Designing a minibinder against cytochrome c oxidase assembly factor 6 homolog

The target is cytochrome c oxidase assembly factor 6 homolog: MAAPSMKERQVCWGARDNYWQCLEENAEDASRCQQLRKSFESSCPQQWIKYFDKRRDYLKFKEKFEAGQFQPSKSPANS

The starting minibinder is: GEPVPEIRTKAELLEFIEESRAKSEEIVAQITDPEAKELMNSFYNMQRALLESDPGTKPALQAQAAQIVEFMPILRFMLFKDRAARAAQ

Folding the sequences together gives this model.
């Protein structure tokens, strides 16, 4: 698999960011972001799409875990 | 988050890619889901291909190193999920 050029990488990351922004603004509802998903898939190698999807899953998990970690005293200590 | 090493040459980046792959293999060996091995192989194959086509400027090499550092937490998250799924069975 040939690597993307510098310009192709910039287009791929930009399309990823646009798609991720859409998910953020729409409560992670991918059906409301289909046009941007198609742009992301057409701009990036498939291997990178798989990686970025897994990376977003991790980032969303990390966000929830850290929010729960900041509220441990609320659960047991009544805040 | 592991700090991103300072990478100045393509040879240094190649060494970092190989070191990171070895660490990733240790994590993936603990994961039963075959998707983890496929993702690891795809990720590192792409990193080597990017290195070959890269202009070799310090900012480009450093940006690629940062991407590689971010892969390790993703694999550890997959391991965490894999262990949780097996514990629930």
């Amino acid at each position: 698999m040939a690597a993307p050029s510098m310009k192709e990488r910039q287009v791929c990351w930009g399309a990823r960011d646009n798609y991720w922004q859409c998910l953020e603004e729409n409560a992670e509802d991918a059906s409301r972001c289909q046009q941007l998903r198609k742009s992301f898939e057409s701009s990036c190698p498939q291997q990178w799409i798989k990686y970025f999807d897994k990376r977003r899953d991790y980032l969303k998990f990390k966000e929830k875990f850290e929010a729960g970690q900041f509220q441990p005293s609320k659960s047991p200590a009544n805040s | 988050g592991e700090p991103v090493p300072e990478i100045r040459t393509k040879a240094e980046l190649l060494e970092f890619i190989e070191e990171s792959r070895a660490k990733s293999e240790e994590i993936v060996a603990q994961i039963t889901d075959p998707e983890a091995k496929e993702l690891m192989n795809s990720f590192y194959n792409m990193q080597r291909a990017l290195l070959e086509s890269d202009p070799g400027t310090k900012p480009a090499l450093q940006a690629q190193a940062a991407q590689i550092v971010e892969f390790m937490p993703i694999l550890r998250f997959m391991l965490f999920k894999d262990r949780a799924a097996r514990a629930a069975q």

All structures and effects on binding described here are computed predictions, not measurements.

The binder's Ile74, in helix 3, lies against the target's Tyr51, Lys54, Arg55 and Tyr58, so what does enlarging it with I74W do? The variant is expected to be a weaker binder, and the starting design stays. It cannot be placed reliably on the target, perhaps because tryptophan is too bulky for this space.

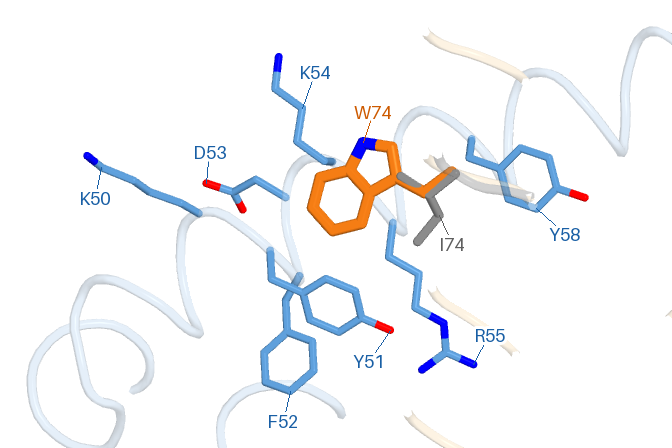
I74W laid onto the starting pose, with the old side chain gray, the new one orange and target residues, including Tyr51, Lys54, Arg55 and Tyr58, blue. Dashes in these pictures mark polar contacts in a single prediction; only those that persist from model to model count as bonds in the text.

What about L50M, in the binder's helix 2, where leucine touches the target's Arg9 and Trp48? The modelled interface improves greatly, and this design becomes the current lead. Methionine keeps both partners, while the binder's Met46 gains contact with the target's Met1. A flexible, unbranched side chain may fit this surface more comfortably.

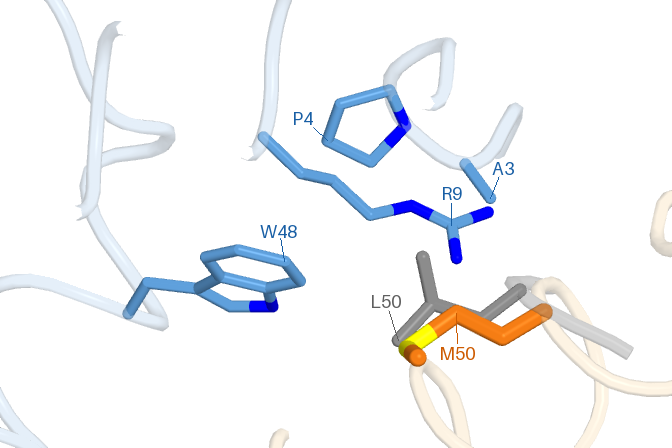
L50M beside the target's Ala3, Pro4, Arg9 and Trp48.

The binder's Glu35 forms a salt bridge with the target's Lys54, so how does E35S fare? It comes out behind in the prediction and is dropped. Serine makes no lasting contact, and the lost charge pair is the likely cost, even though the binder's Glu70 gains a bridge to the target's Arg55.

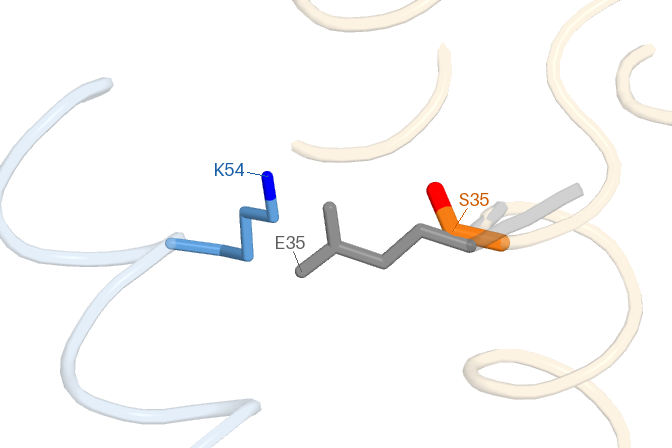
E35S beside the target's Lys54.

What happens with L39K, which replaces a leucine resting against the target's Lys50, Tyr51 and Lys54? The substitution is expected to reduce affinity sharply and is discarded. No dependable binding arrangement emerges. Lysine probably removes a nonpolar contact while pushing a positive charge toward the two target lysines.

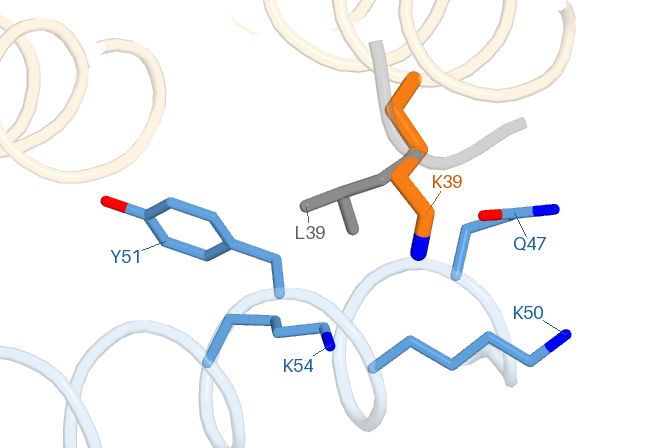
L39K among the target's Gln47, Lys50, Tyr51 and Lys54.

The binder's Gln67 only grazes the target's Trp13 and Tyr51, so what does Q67F bring? The prediction is essentially unchanged, and glutamine stays. The new ring does meet the target's Tyr51 and Phe52, a reminder that added contact need not mean added predicted affinity.

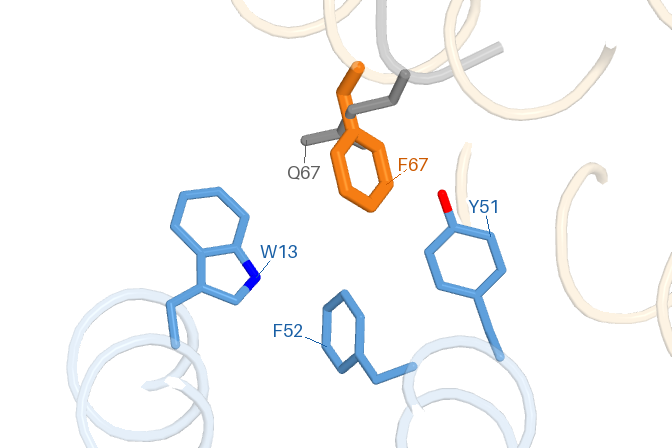
Q67F near the target's Trp13, Tyr51 and Phe52.

How does the binder respond to D54L, at a loop aspartate that forms a salt bridge with the target's Arg9? The modelled interface deteriorates, so aspartate is retained. Leucine finds no consistent partner, and a new hydrogen bond from the binder's Ser42 to the target's Gln47 apparently cannot make up for the bridge.

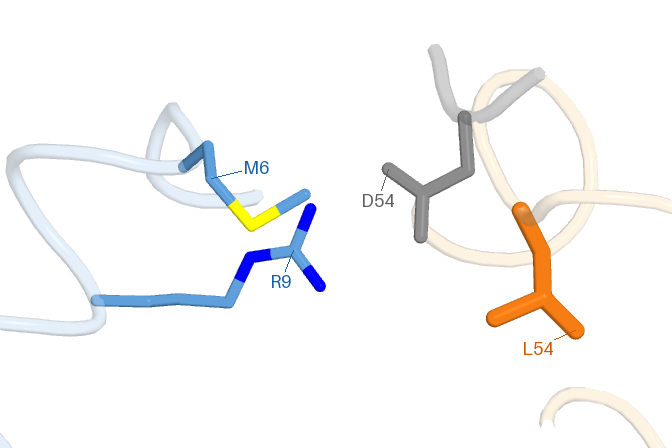
D54L near the target's Met6 and Arg9.

What if I74L puts an isomer in place of the isoleucine touching the target's Tyr51, Lys54, Arg55 and Tyr58? This variant is expected to be a weaker binder than the current lead and is set aside. Leucine loses Tyr58 while keeping the other partners. Together with the tryptophan trial, this suggests that shape matters here as well as hydrophobicity.

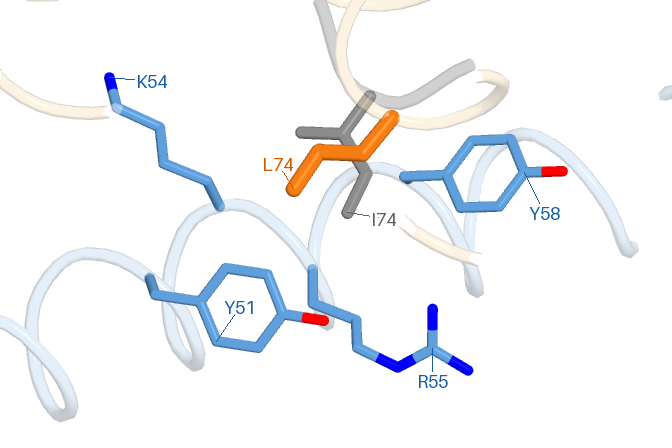
I74L among the target's Tyr51, Lys54, Arg55 and Tyr58.

One helical turn along, the binder's Phe77 contacts the target's Asp57, Tyr58 and Phe61, so what follows from F77V? It is expected to reduce affinity, and phenylalanine stays. Valine still touches both aromatic residues but no longer reaches Asp57, and probably covers less surface than the ring.

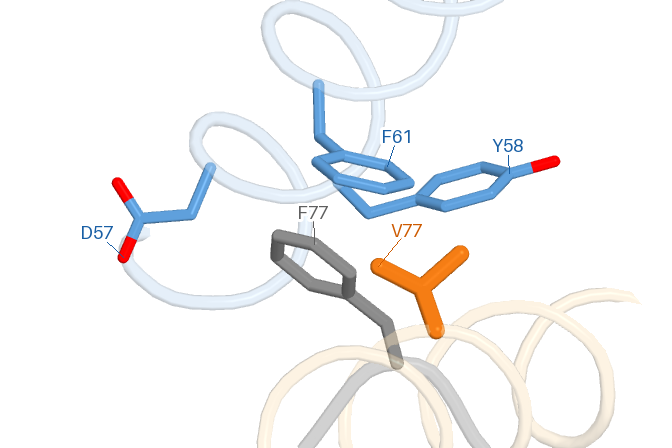
F77V facing the target's Asp57, Tyr58 and Phe61.

What does A49I do where the binder's alanine meets the target's Ala3? It comes out far behind in the prediction and is not kept. Isoleucine still touches Ala3, but the binder's Met46 loses the target's Met1, and its Met78 loses the target's Lys54. Extra bulk may disturb how the two proteins sit together.

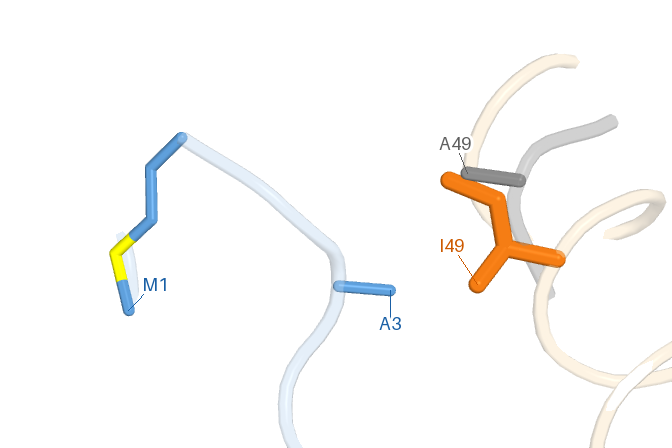
A49I beside the target's Met1 and Ala3.

The binder's Met50 lies against the target's Arg9 and Trp48, so how does a negative charge, M50D, fare? The modelled interface deteriorates severely, and methionine stays. Aspartate forms a salt bridge with Arg9 but loses Trp48. The binder also shifts, its Met46 trading the target's Met1, Ala3 and Pro4 for Gln47. A charge pair seems a poor exchange for this nonpolar contact.

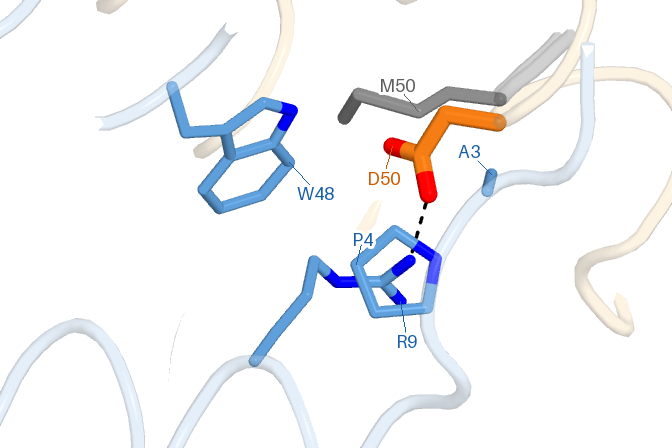
M50D among the target's Ala3, Pro4, Arg9 and Trp48.

What about Q67Y, at the glutamine that lightly brushes the target's Trp13 and Tyr51? It is predicted to be about level with the current lead and is not adopted. Tyrosine contacts Tyr51, but with neither aromatic substitution making a difference, this position appears peripheral.

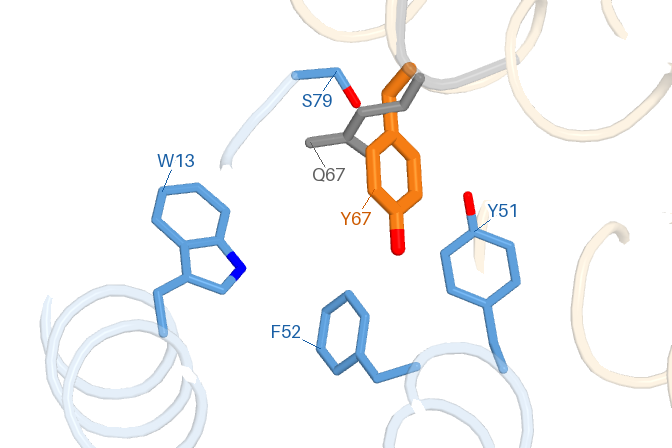
Q67Y near the target's Trp13, Tyr51, Phe52 and Ser79.

The binder's Phe43 leans on the target's Tyr51, so what comes of adding a hydroxyl with F43Y? The substitution is expected to enhance affinity and joins L50M in the current lead. Tyrosine touches the same partner, so the contacts do not explain the gain.

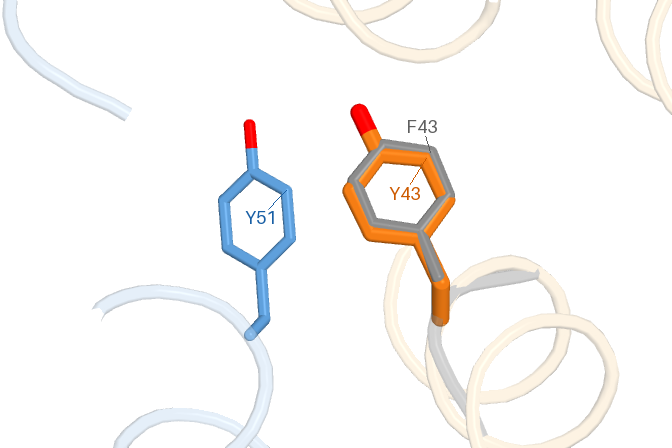
F43Y beside the target's Tyr51.

What happens when M46A shortens a methionine touching the target's Met1, Ala3, Pro4 and Trp48? The design comes out behind in the prediction, so Met46 remains. Alanine keeps only Trp48, although the binder's Asp54 picks up the target's Met6. Methionine's length is probably what lets it reach the target's N-terminal loop.

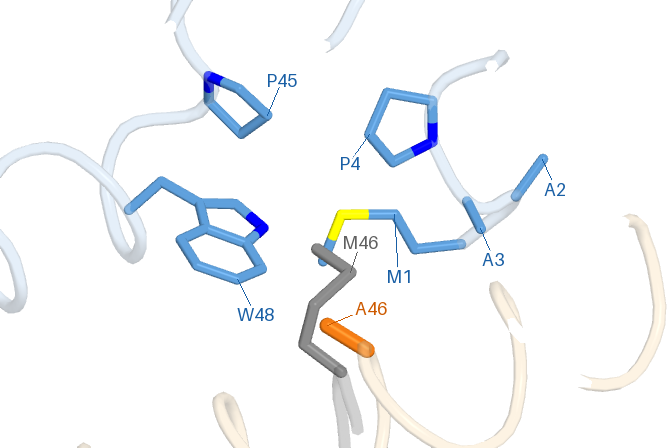
M46A with target residues including Met1, Ala3, Pro4 and Trp48.

The binder's Pro73, in helix 3, rests on the target's Tyr58, so how does P73G fare? The variant is expected to be a stronger binder and becomes the current lead. Glycine hardly reaches Tyr58, and the binder's Ile74 loses the target's Tyr51, but its Glu70 now lies against the target's Arg55 and forms a salt bridge with it. Proline strains helices, so its removal may let this one settle differently.

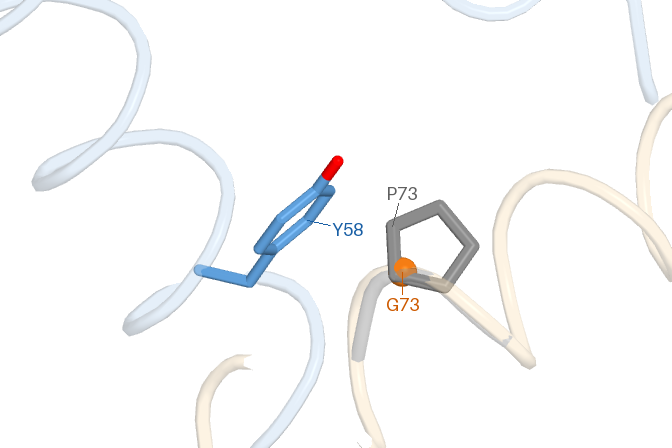
P73G beside the target's Tyr58.

With the binder's Met50 now touching the target's Ala3, Arg9 and Trp48, what does M50D do in this setting? It is expected to reduce affinity greatly and is again dropped. Aspartate pairs with Arg9 alone, while the binder's Asp54 loses its own bridge to that arginine and Met46 loses the target's Ala3 and Pro4. The two aspartates may compete, adding to the loss of nonpolar contact.

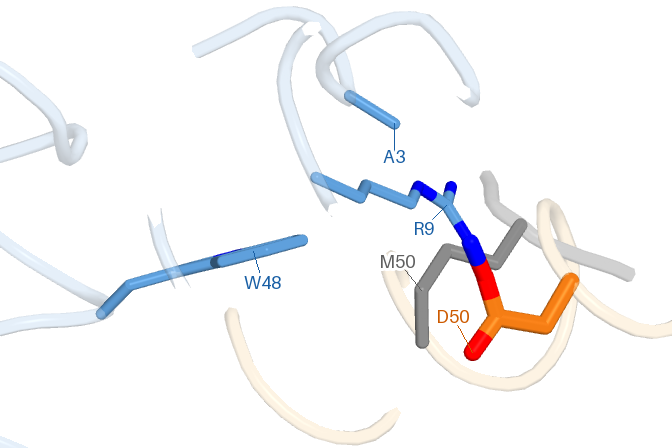
M50D beside the target's Ala3, Arg9 and Trp48.

What does F71Y do to another binder phenylalanine that contacts the target's Tyr51? The modelled interface deteriorates, and phenylalanine is kept. Tyrosine still meets Tyr51, but the binder's Leu39, Met46 and Met50 lose the target's Tyr51, Ala3 and Trp48, respectively. The hydroxyl may nudge the interface out of place, at a cost that a new bridge from the binder's Glu35 to the target's Lys50 does not cover.

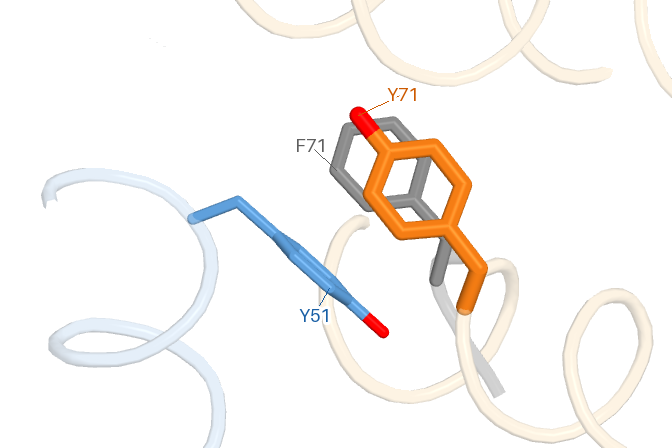
F71Y beside the target's Tyr51.

The best design overall carries L50M, F43Y and P73G, has a confidently modelled interface, and is expected to be a much stronger binder than the start: GEPVPEIRTKAELLEFIEESRAKSEEIVAQITDPEAKELMNSYYNMQRAMLESDPGTKPALQAQAAQIVEFMGILRFMLFKDRAARAAQ

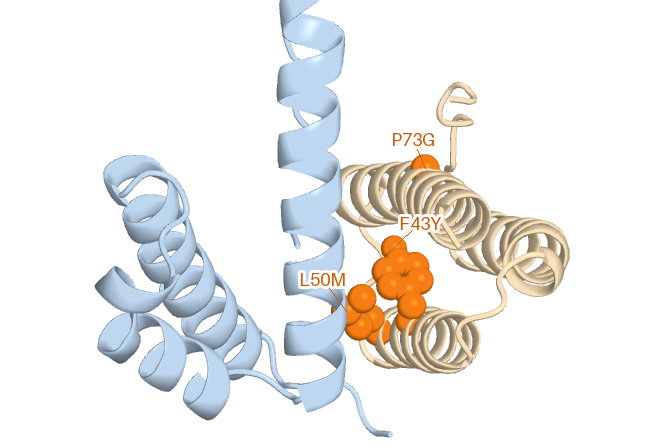
The final complex, with the target pale blue, the binder pale orange and the changed side chains as orange spheres.

Against this target, the predictions favor a largely nonpolar face on binder helices 2 and 3. Flexible methionines at 46 and 50 suit the target's Trp48 and N-terminal loop, with a small alanine at 49. The binder's Leu39, Tyr43 and Phe71 surround the target's Tyr51, while isoleucine at 74 and a large ring at 77 cover the stretch from the target's Lys54 to Phe61. Acidic binder residues at 54 and 70 pair with the target's Arg9 and Arg55. Glutamate is preferred to serine at 35, and glycine to proline at 73.

The predictions disfavor lysine at binder position 39, aspartate at 50, added bulk at 49, leucine at 54, shorter side chains at 46 or 77, a hydroxyl at 71, and leucine or tryptophan at 74. An aromatic ring at 67 brings no clear predicted benefit.